The target is a response regulator transcription factor from Actinomycetes, possibly just one domain of it.

Target sequence: MRPPEPGPAPLTKREIEVLIGMSNGRSNAQIGAELFLSEDTVKTHARRLFRKLGAKDRAQAVAIGLRRGLIR

Starting binder: SDDRLEKLKEKLEEVGRRFGDGLKPYREAVRKVAYLRRSGASDEELYDELDELEEMKFDLGDYKKHYMELRKRLIEEERRRRQ

Structure prediction before any mutation:
């Protein structure tokens, strides 16, 4: 049975890495260079993590991540 | 110059390494999901495994595409230097 839904779905390791990059002010292109991924693939990870957090954009995603202790 | 060519070669090697390193974990994840489904696991019980599998698939596809693109650039840069 699935647990209650008060929190978001868990982020994958890659989604956390992308969120950390966002919190450090890196663009999707810069995050891609660090991870050796294309910018388009980073955008895919960003869309997935935004959906999981219920965030409408990267600023809100970072705020939620910090508030919930997913990143520092 | 040699600097640009060397940086392309280094990036090509790293992207290729990441692709190769991802193949075995991906195959293992596919086998794990198949085993767990045969054992009666529901999709909800497999959410984390399926989510991770999808991520591996995206990254592997991207590494392969990126490798092909970098190889093309390397060939073009080597051809330019012969002129």
């Amino acid at each position: 049975m699935r647990p209650p839904e008060p929190g978001p779905a868990p982020l994958t390791k890659r989604e956390i890495e992308v969120l950390i990059g966002m919190s450090n002010g890196r663009s999707n292109a810069q995050i891609g260079a660090e991870l050796f991924l294309s910018e388009d693939t980073v955008k895919t990870h960003a869309r997935r993590l935004f959906r999981k957090l219920g965030a409408k954009d990267r600023a809100q995603a970072v705020a939620i991540g910090l508030r919930r202790g997913l990143i520092r | 110059s040699d600097d640009r060519l060397e940086k392309l070669k280094e990036k090509l090697e790293e992207v290729g390494r990441r692709f190769g390193d991802g193949l075995k974990p991906y195959r293992e994840a596919v086998r794990k999901v198949a085993y767990l489904r045969r054992s009666g696991a529901s999709d909800e019980e497999l959410y984390d495994e399926l989510d991770e599998l999808e991520e591996m698939k995206f990254d592997l596809g991207d590494y392969k595409k990126h490798y092909m693109e970098l190889r093309k650039r390397l060939i073009e840069e080597e051809r330019r230097r012969r002129q």

All structures here are computed, and each mutation's effect is inferred from predictions rather than measured.

Binder D62, in helix 2, lies against target L37, S38 and T41, hydrogen-bonding to the last two. Does D62Y lose or gain predicted affinity relative to the starting design? It loses a great deal. No reliable pose emerges, but a bulky ring probably cannot replace a small carboxylate at this polar site.

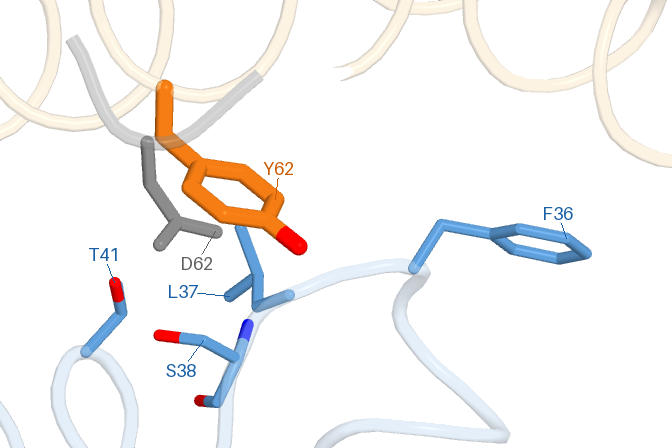
D62Y beside target L37, S38 and T41, with the old side chain gray, the new one orange and target residues blue. Dashes in these pictures mark polar contacts in a single prediction; the discussion ignores those that don't recur across predictions.

On the same helix, E55 hydrogen-bonds to target T12 and forms a salt bridge with target R48. Is E55K/D62Q, which also alters the S38 contact, predicted to bind more tightly? No, far more weakly. The placement is uncertain. Both mutations remove an acid, and neither can be blamed alone.

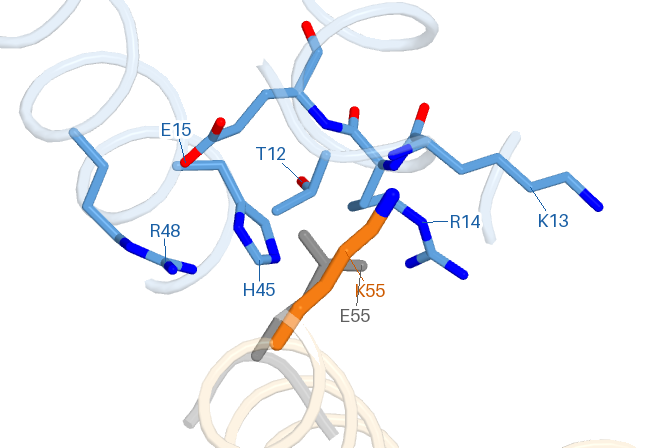
E55K, laid onto the earlier pose, near target T12, R14 and R48.

Binder D51 pairs with target R48 and K52, while binder Y63 rests on target F36 and L37 and hydrogen-bonds to the L35 backbone. After D51L/Y63M, does the modelled binder attach better? No, much less well. The model finds no dependable arrangement; losing the charge, the ring or both could be responsible.

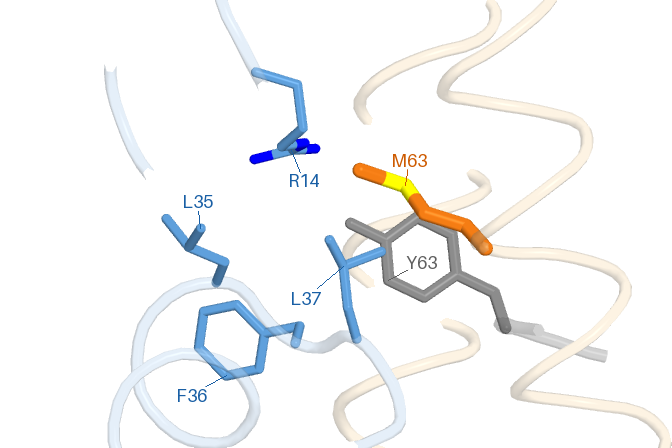
Y63M beside target L35, F36 and L37.

Binder D59 forms a salt bridge with target R14 and a hydrogen bond with H45. Does D59E hurt predicted binding? Yes, it does. The pose is unreliable, but since the charge is unchanged, the extra length is the likely problem. The starting sequence remains the working design.

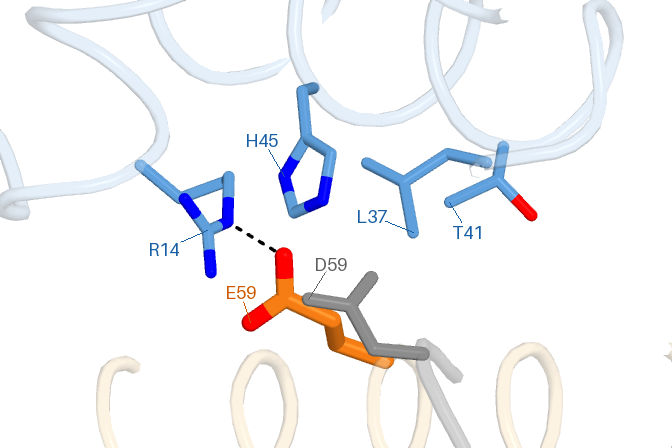
D59E among target R14, L37 and H45.

Binder D48, in helix 2, only grazes target P10. Is D48N expected to lose or gain affinity? It gains, and joins the working design. N48 settles against P10 and binder E52 meets target T12, although binder D51 loses a backbone hydrogen bond to target R48. A neutral amide may sit more comfortably than a charge beside proline.

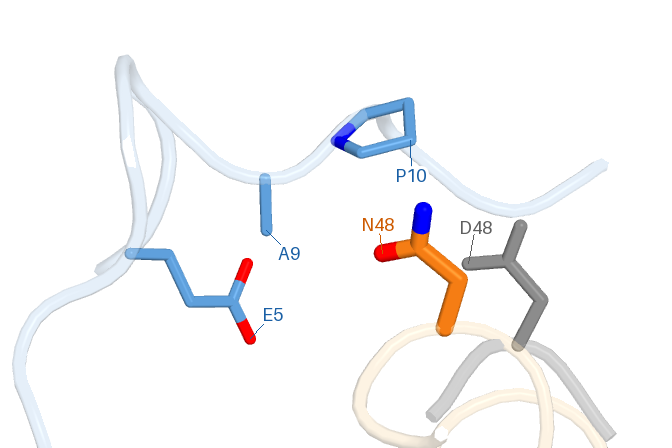
D48N near target A9 and P10.

Binder D62 hydrogen-bonds to both the backbone and side chain of target S38. Does the D62S variant bind more tightly in the model? No, binding is weaker. Serine keeps the bonds to the S38 backbone and T41, but misses the S38 side chain and L37. It seems too small to do all that aspartate does.

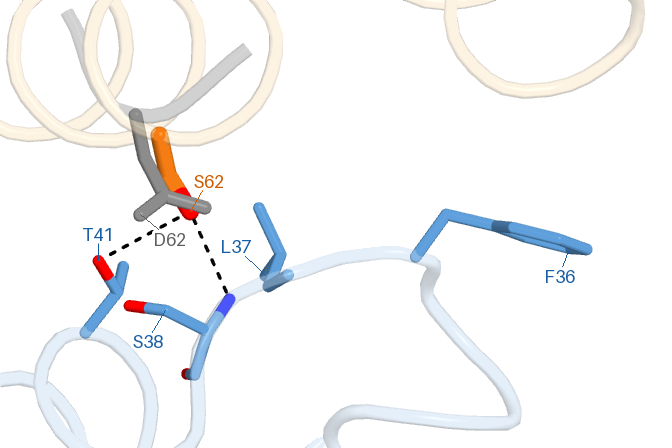
D62S beside target L37, S38 and T41.

Binder F58, in helix 2, leans on target T44. After F58L, is the binder predicted to attach better? Yes, and the mutation is kept. Leucine touches both T41 and T44 of the target, suggesting that a compact, branched side chain fits these threonines better than a flat ring.

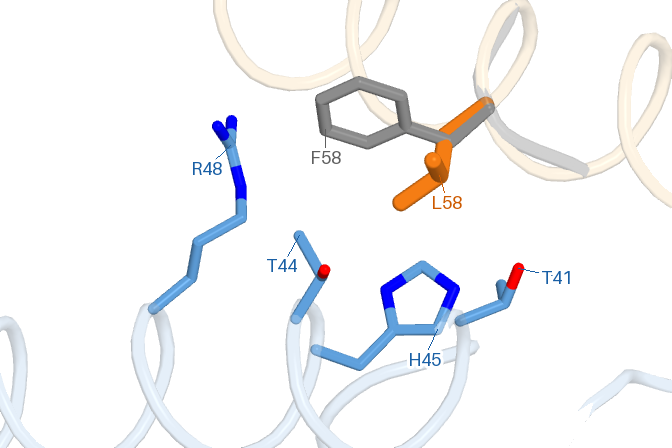
F58L facing target T41 and T44.

Binder D51 pairs with target R48 and K52 but also lies near the like-charged E15. Does D51E hurt computed binding? Yes. Of these partners, glutamate keeps only K52, while binder N48 leaves target P10 and binder Y63 loses its bond to target L35. In this setting, the longer acid seems to give up a useful pairing with R48.

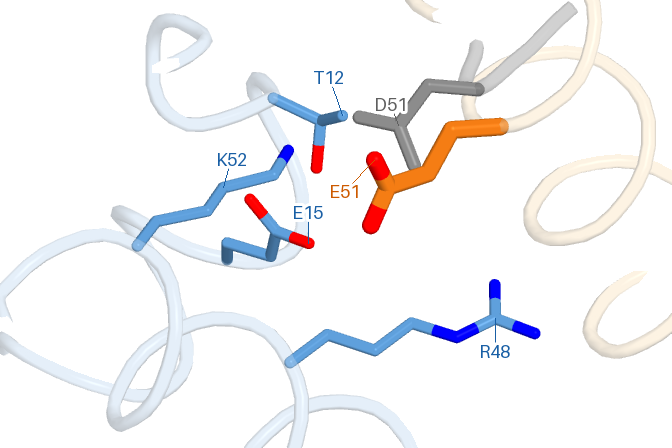
D51E near target E15, R48 and K52.

Binder L58 now covers target T41 and T44. Does L58M lose or gain predicted affinity? It loses heavily. Methionine retains only T44, and contacts shift elsewhere: binder H66 gains target F36, while binder R18 loses its bond to target L35. Leucine's branched shape may matter, though the contacts do not explain so large a drop.

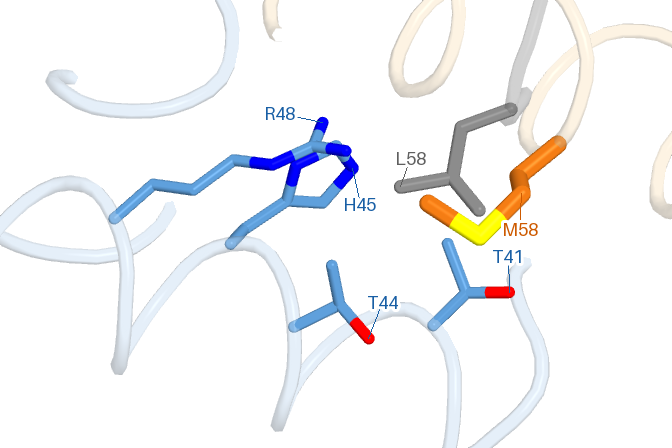
L58M facing target T41 and T44.

Binder D62 still engages target L37, S38 and T41. Is D62E predicted to bind more tightly than the working design? No, more weakly. Glutamate keeps the bonds to the S38 backbone and T41 but loses the S38 side chain, and binder R18 lets go of target L35. The site appears to select for aspartate's geometry, beyond its charge.

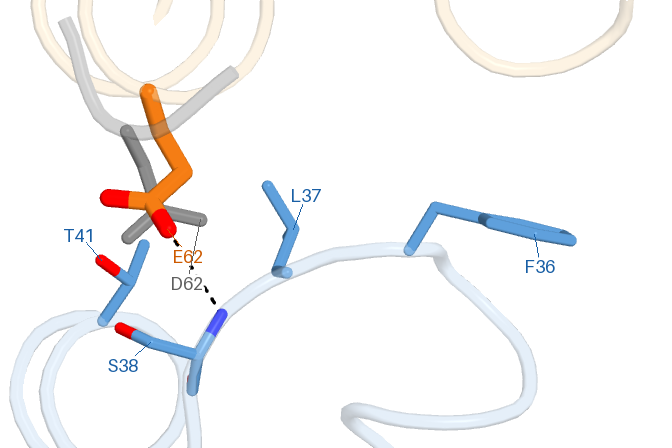
D62E beside target L37, S38 and T41.

Farther along helix 2, H66 just brushes target F36. After H66W, does the modelled binder attach better? Yes, and W66 enters the working design. It lies on target A33 and F36, and binder L70 also reaches F36. Binder R18 trades target L35 for a salt bridge with E17, while binder N48 leaves P10. The larger ring probably helps by burying more of this hydrophobic patch.

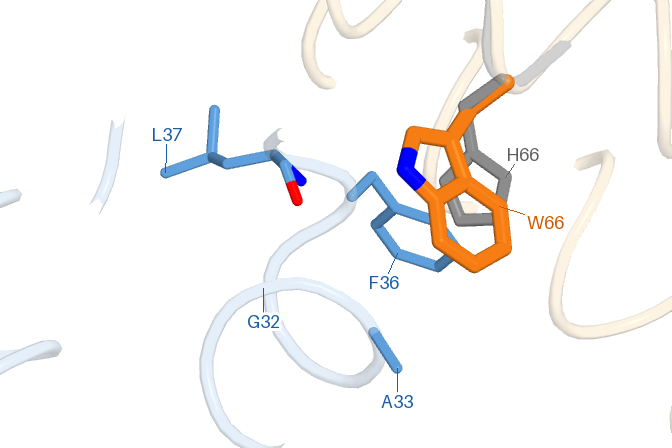
H66W near target A33 and F36, with the old binder laid onto the new pose.

Binder K11, in helix 1, touches target F36, and binder Y63 contacts F36 and L37 while hydrogen-bonding to target R14. Does K11E/Y63H hurt predicted binding? No, it is essentially unchanged, and the pair is not adopted. Both new residues keep the packing, and H63 bonds to the target L35 backbone instead. Preserved coverage of F36 may explain the tolerance, though opposing effects could cancel.

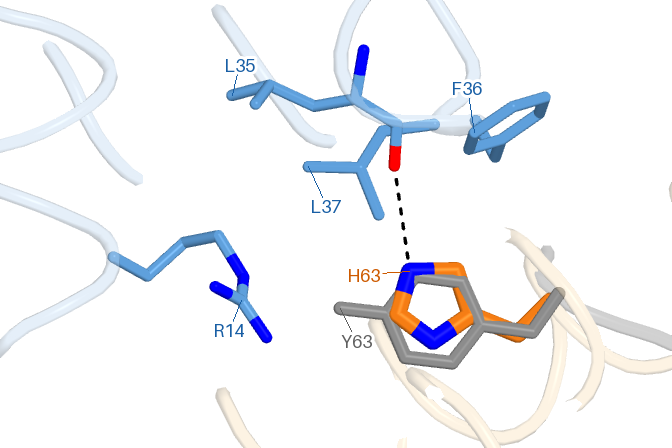
Y63H beside target R14, L35, F36 and L37.

Binder D51 now pairs only with target R48, and nearby binder E54 has no lasting contact. Is D51E/E54D expected to lose or gain affinity? It gains, and both mutations are carried forward. E51 forms salt bridges with target R48 and R51, D54 joins in at R48, and binder Y47 meets target M1, P3 and P4. The two acids plausibly match this basic patch better together. D51E alone was unfavorable earlier, but W66 has since arrived, so E54D cannot take sole credit.

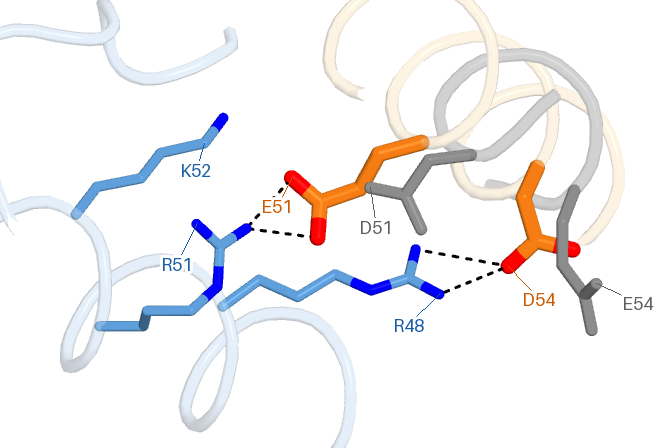
D51E/E54D facing target R48, R51 and K52.

Binder E44, in helix 2, has only glancing contact with target M1, while binder D62 bonds to target S38 and T41. Does E44Q/D62T bind more tightly in the model? No, far more weakly. No trustworthy pose results. The earlier substitutions make D62T the likelier cause, but this pair does not isolate it.

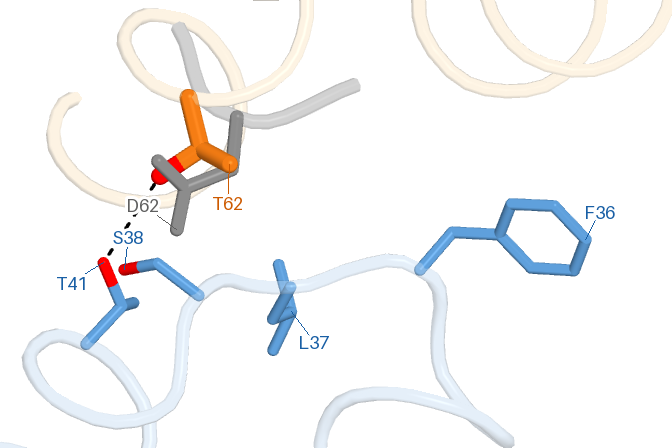
D62T beside target L37, S38 and T41.

Binder W66 spans target A33, F36 and L37. After W66M, is the binder predicted to attach better? No, less well. Methionine touches only F36, binder L70 loses that residue, and the salt bridge from binder R18 to target E17 disappears. As with histidine, the smaller side chain seems to cover too little surface.

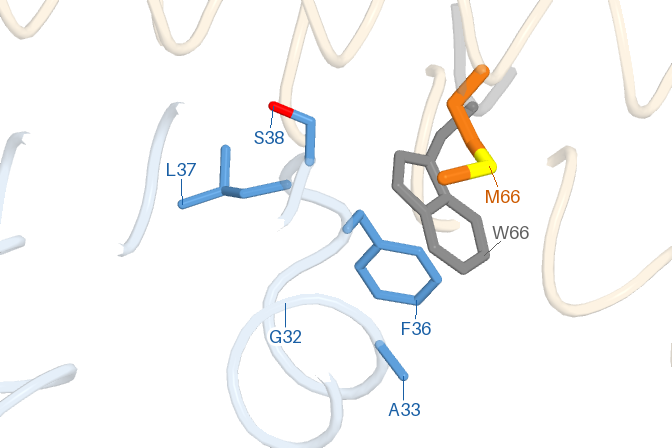
W66M near target A33, F36 and L37.

Binder R80, near the end of helix 2, makes no persistent contact with the target. Does R80N hurt computed binding? No, it stays about the same, and R80 is retained. Asparagine makes no steady contact either, so the position probably lies outside the interface.

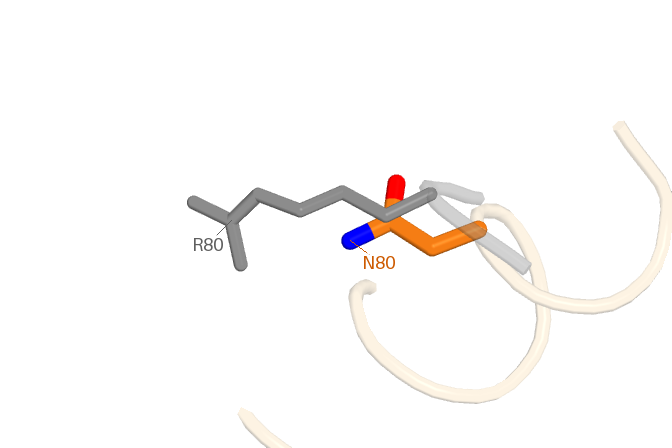
R80N, with no target residue close enough to draw.

Binder E52 touches target T12, while binder E55 hydrogen-bonds to T12 and pairs with target R48. Does E52S/E55K lose or gain predicted affinity? It loses sharply. Both residues leave T12, K55 lands near the positive target R48 and R51, and binder Y47 loses the target's N-terminus. Repulsion is a likely cause, consistent with the earlier E55K variant, although that mutation is never tested alone.

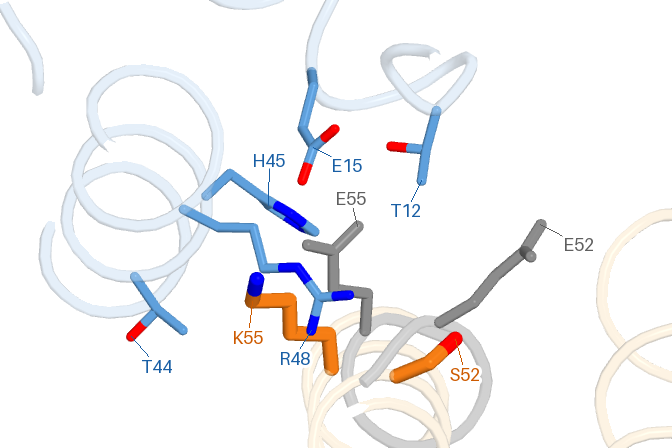
E52S/E55K near target T12, H45 and R48.

Binder V15, in helix 1, lies against target F36, and binder D59 engages target R14 and H45. Is V15A/D59E predicted to bind more tightly? No, far more weakly. Both new residues keep those partners, but binder R18 loses target E17 and binder Y47 loses M1 and P3. Since D59E was unfavorable alone, its length may shift the helix; the share due to V15A is unknown.

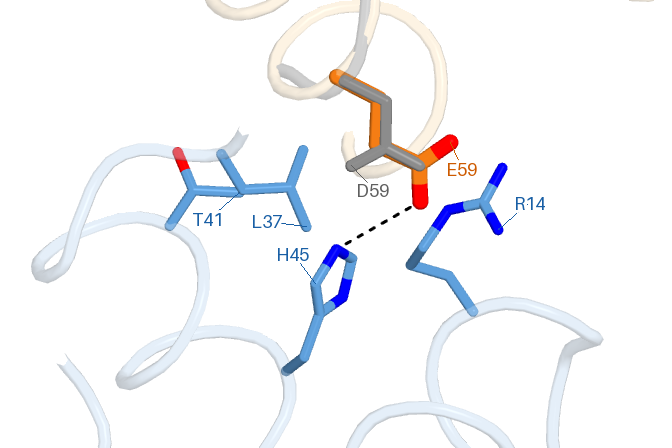
D59E among target R14, L37 and H45.

The best design overall carries D48N/D51E/E54D/F58L/H66W. It has a confidently modelled interface and is predicted to bind far better than the start.

Final binder: SDDRLEKLKEKLEEVGRRFGDGLKPYREAVRKVAYLRRSGASDEELYNELEELDEMKLDLGDYKKWYMELRKRLIEEERRRRQ

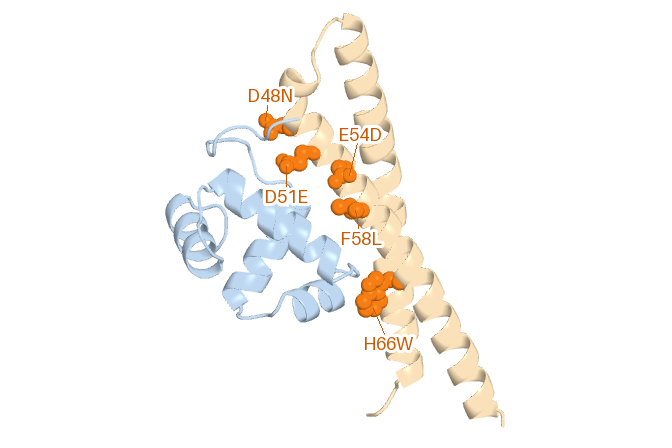
The final complex, with the target pale blue, the binder pale orange and the changed side chains as orange spheres.

Against this target, the predictions favor short acids at the center of the binder's second helix: D59 for target R14 and H45, and D62 for target S38 and T41. Binder E51, D54 and E55 supply negative charge around target R48, with E51 also reaching R51. Compact leucine suits position 58, over target T44, and neutral asparagine is preferred to aspartate at 48, although its contact with P10 does not persist.

The models also favor broad coverage of target F36 and its neighbors. Tryptophan at binder position 66 does best among the residues tried, supported by Y63, L70 and helix 1 residues K11, E14, V15 and R18. At the other end of the interface, binder Y47 and L50 meet the target's N-terminus. The predictions argue against replacing D62, lengthening D59, using methionine at 58 or 66 and, less conclusively, placing a positive charge at 55.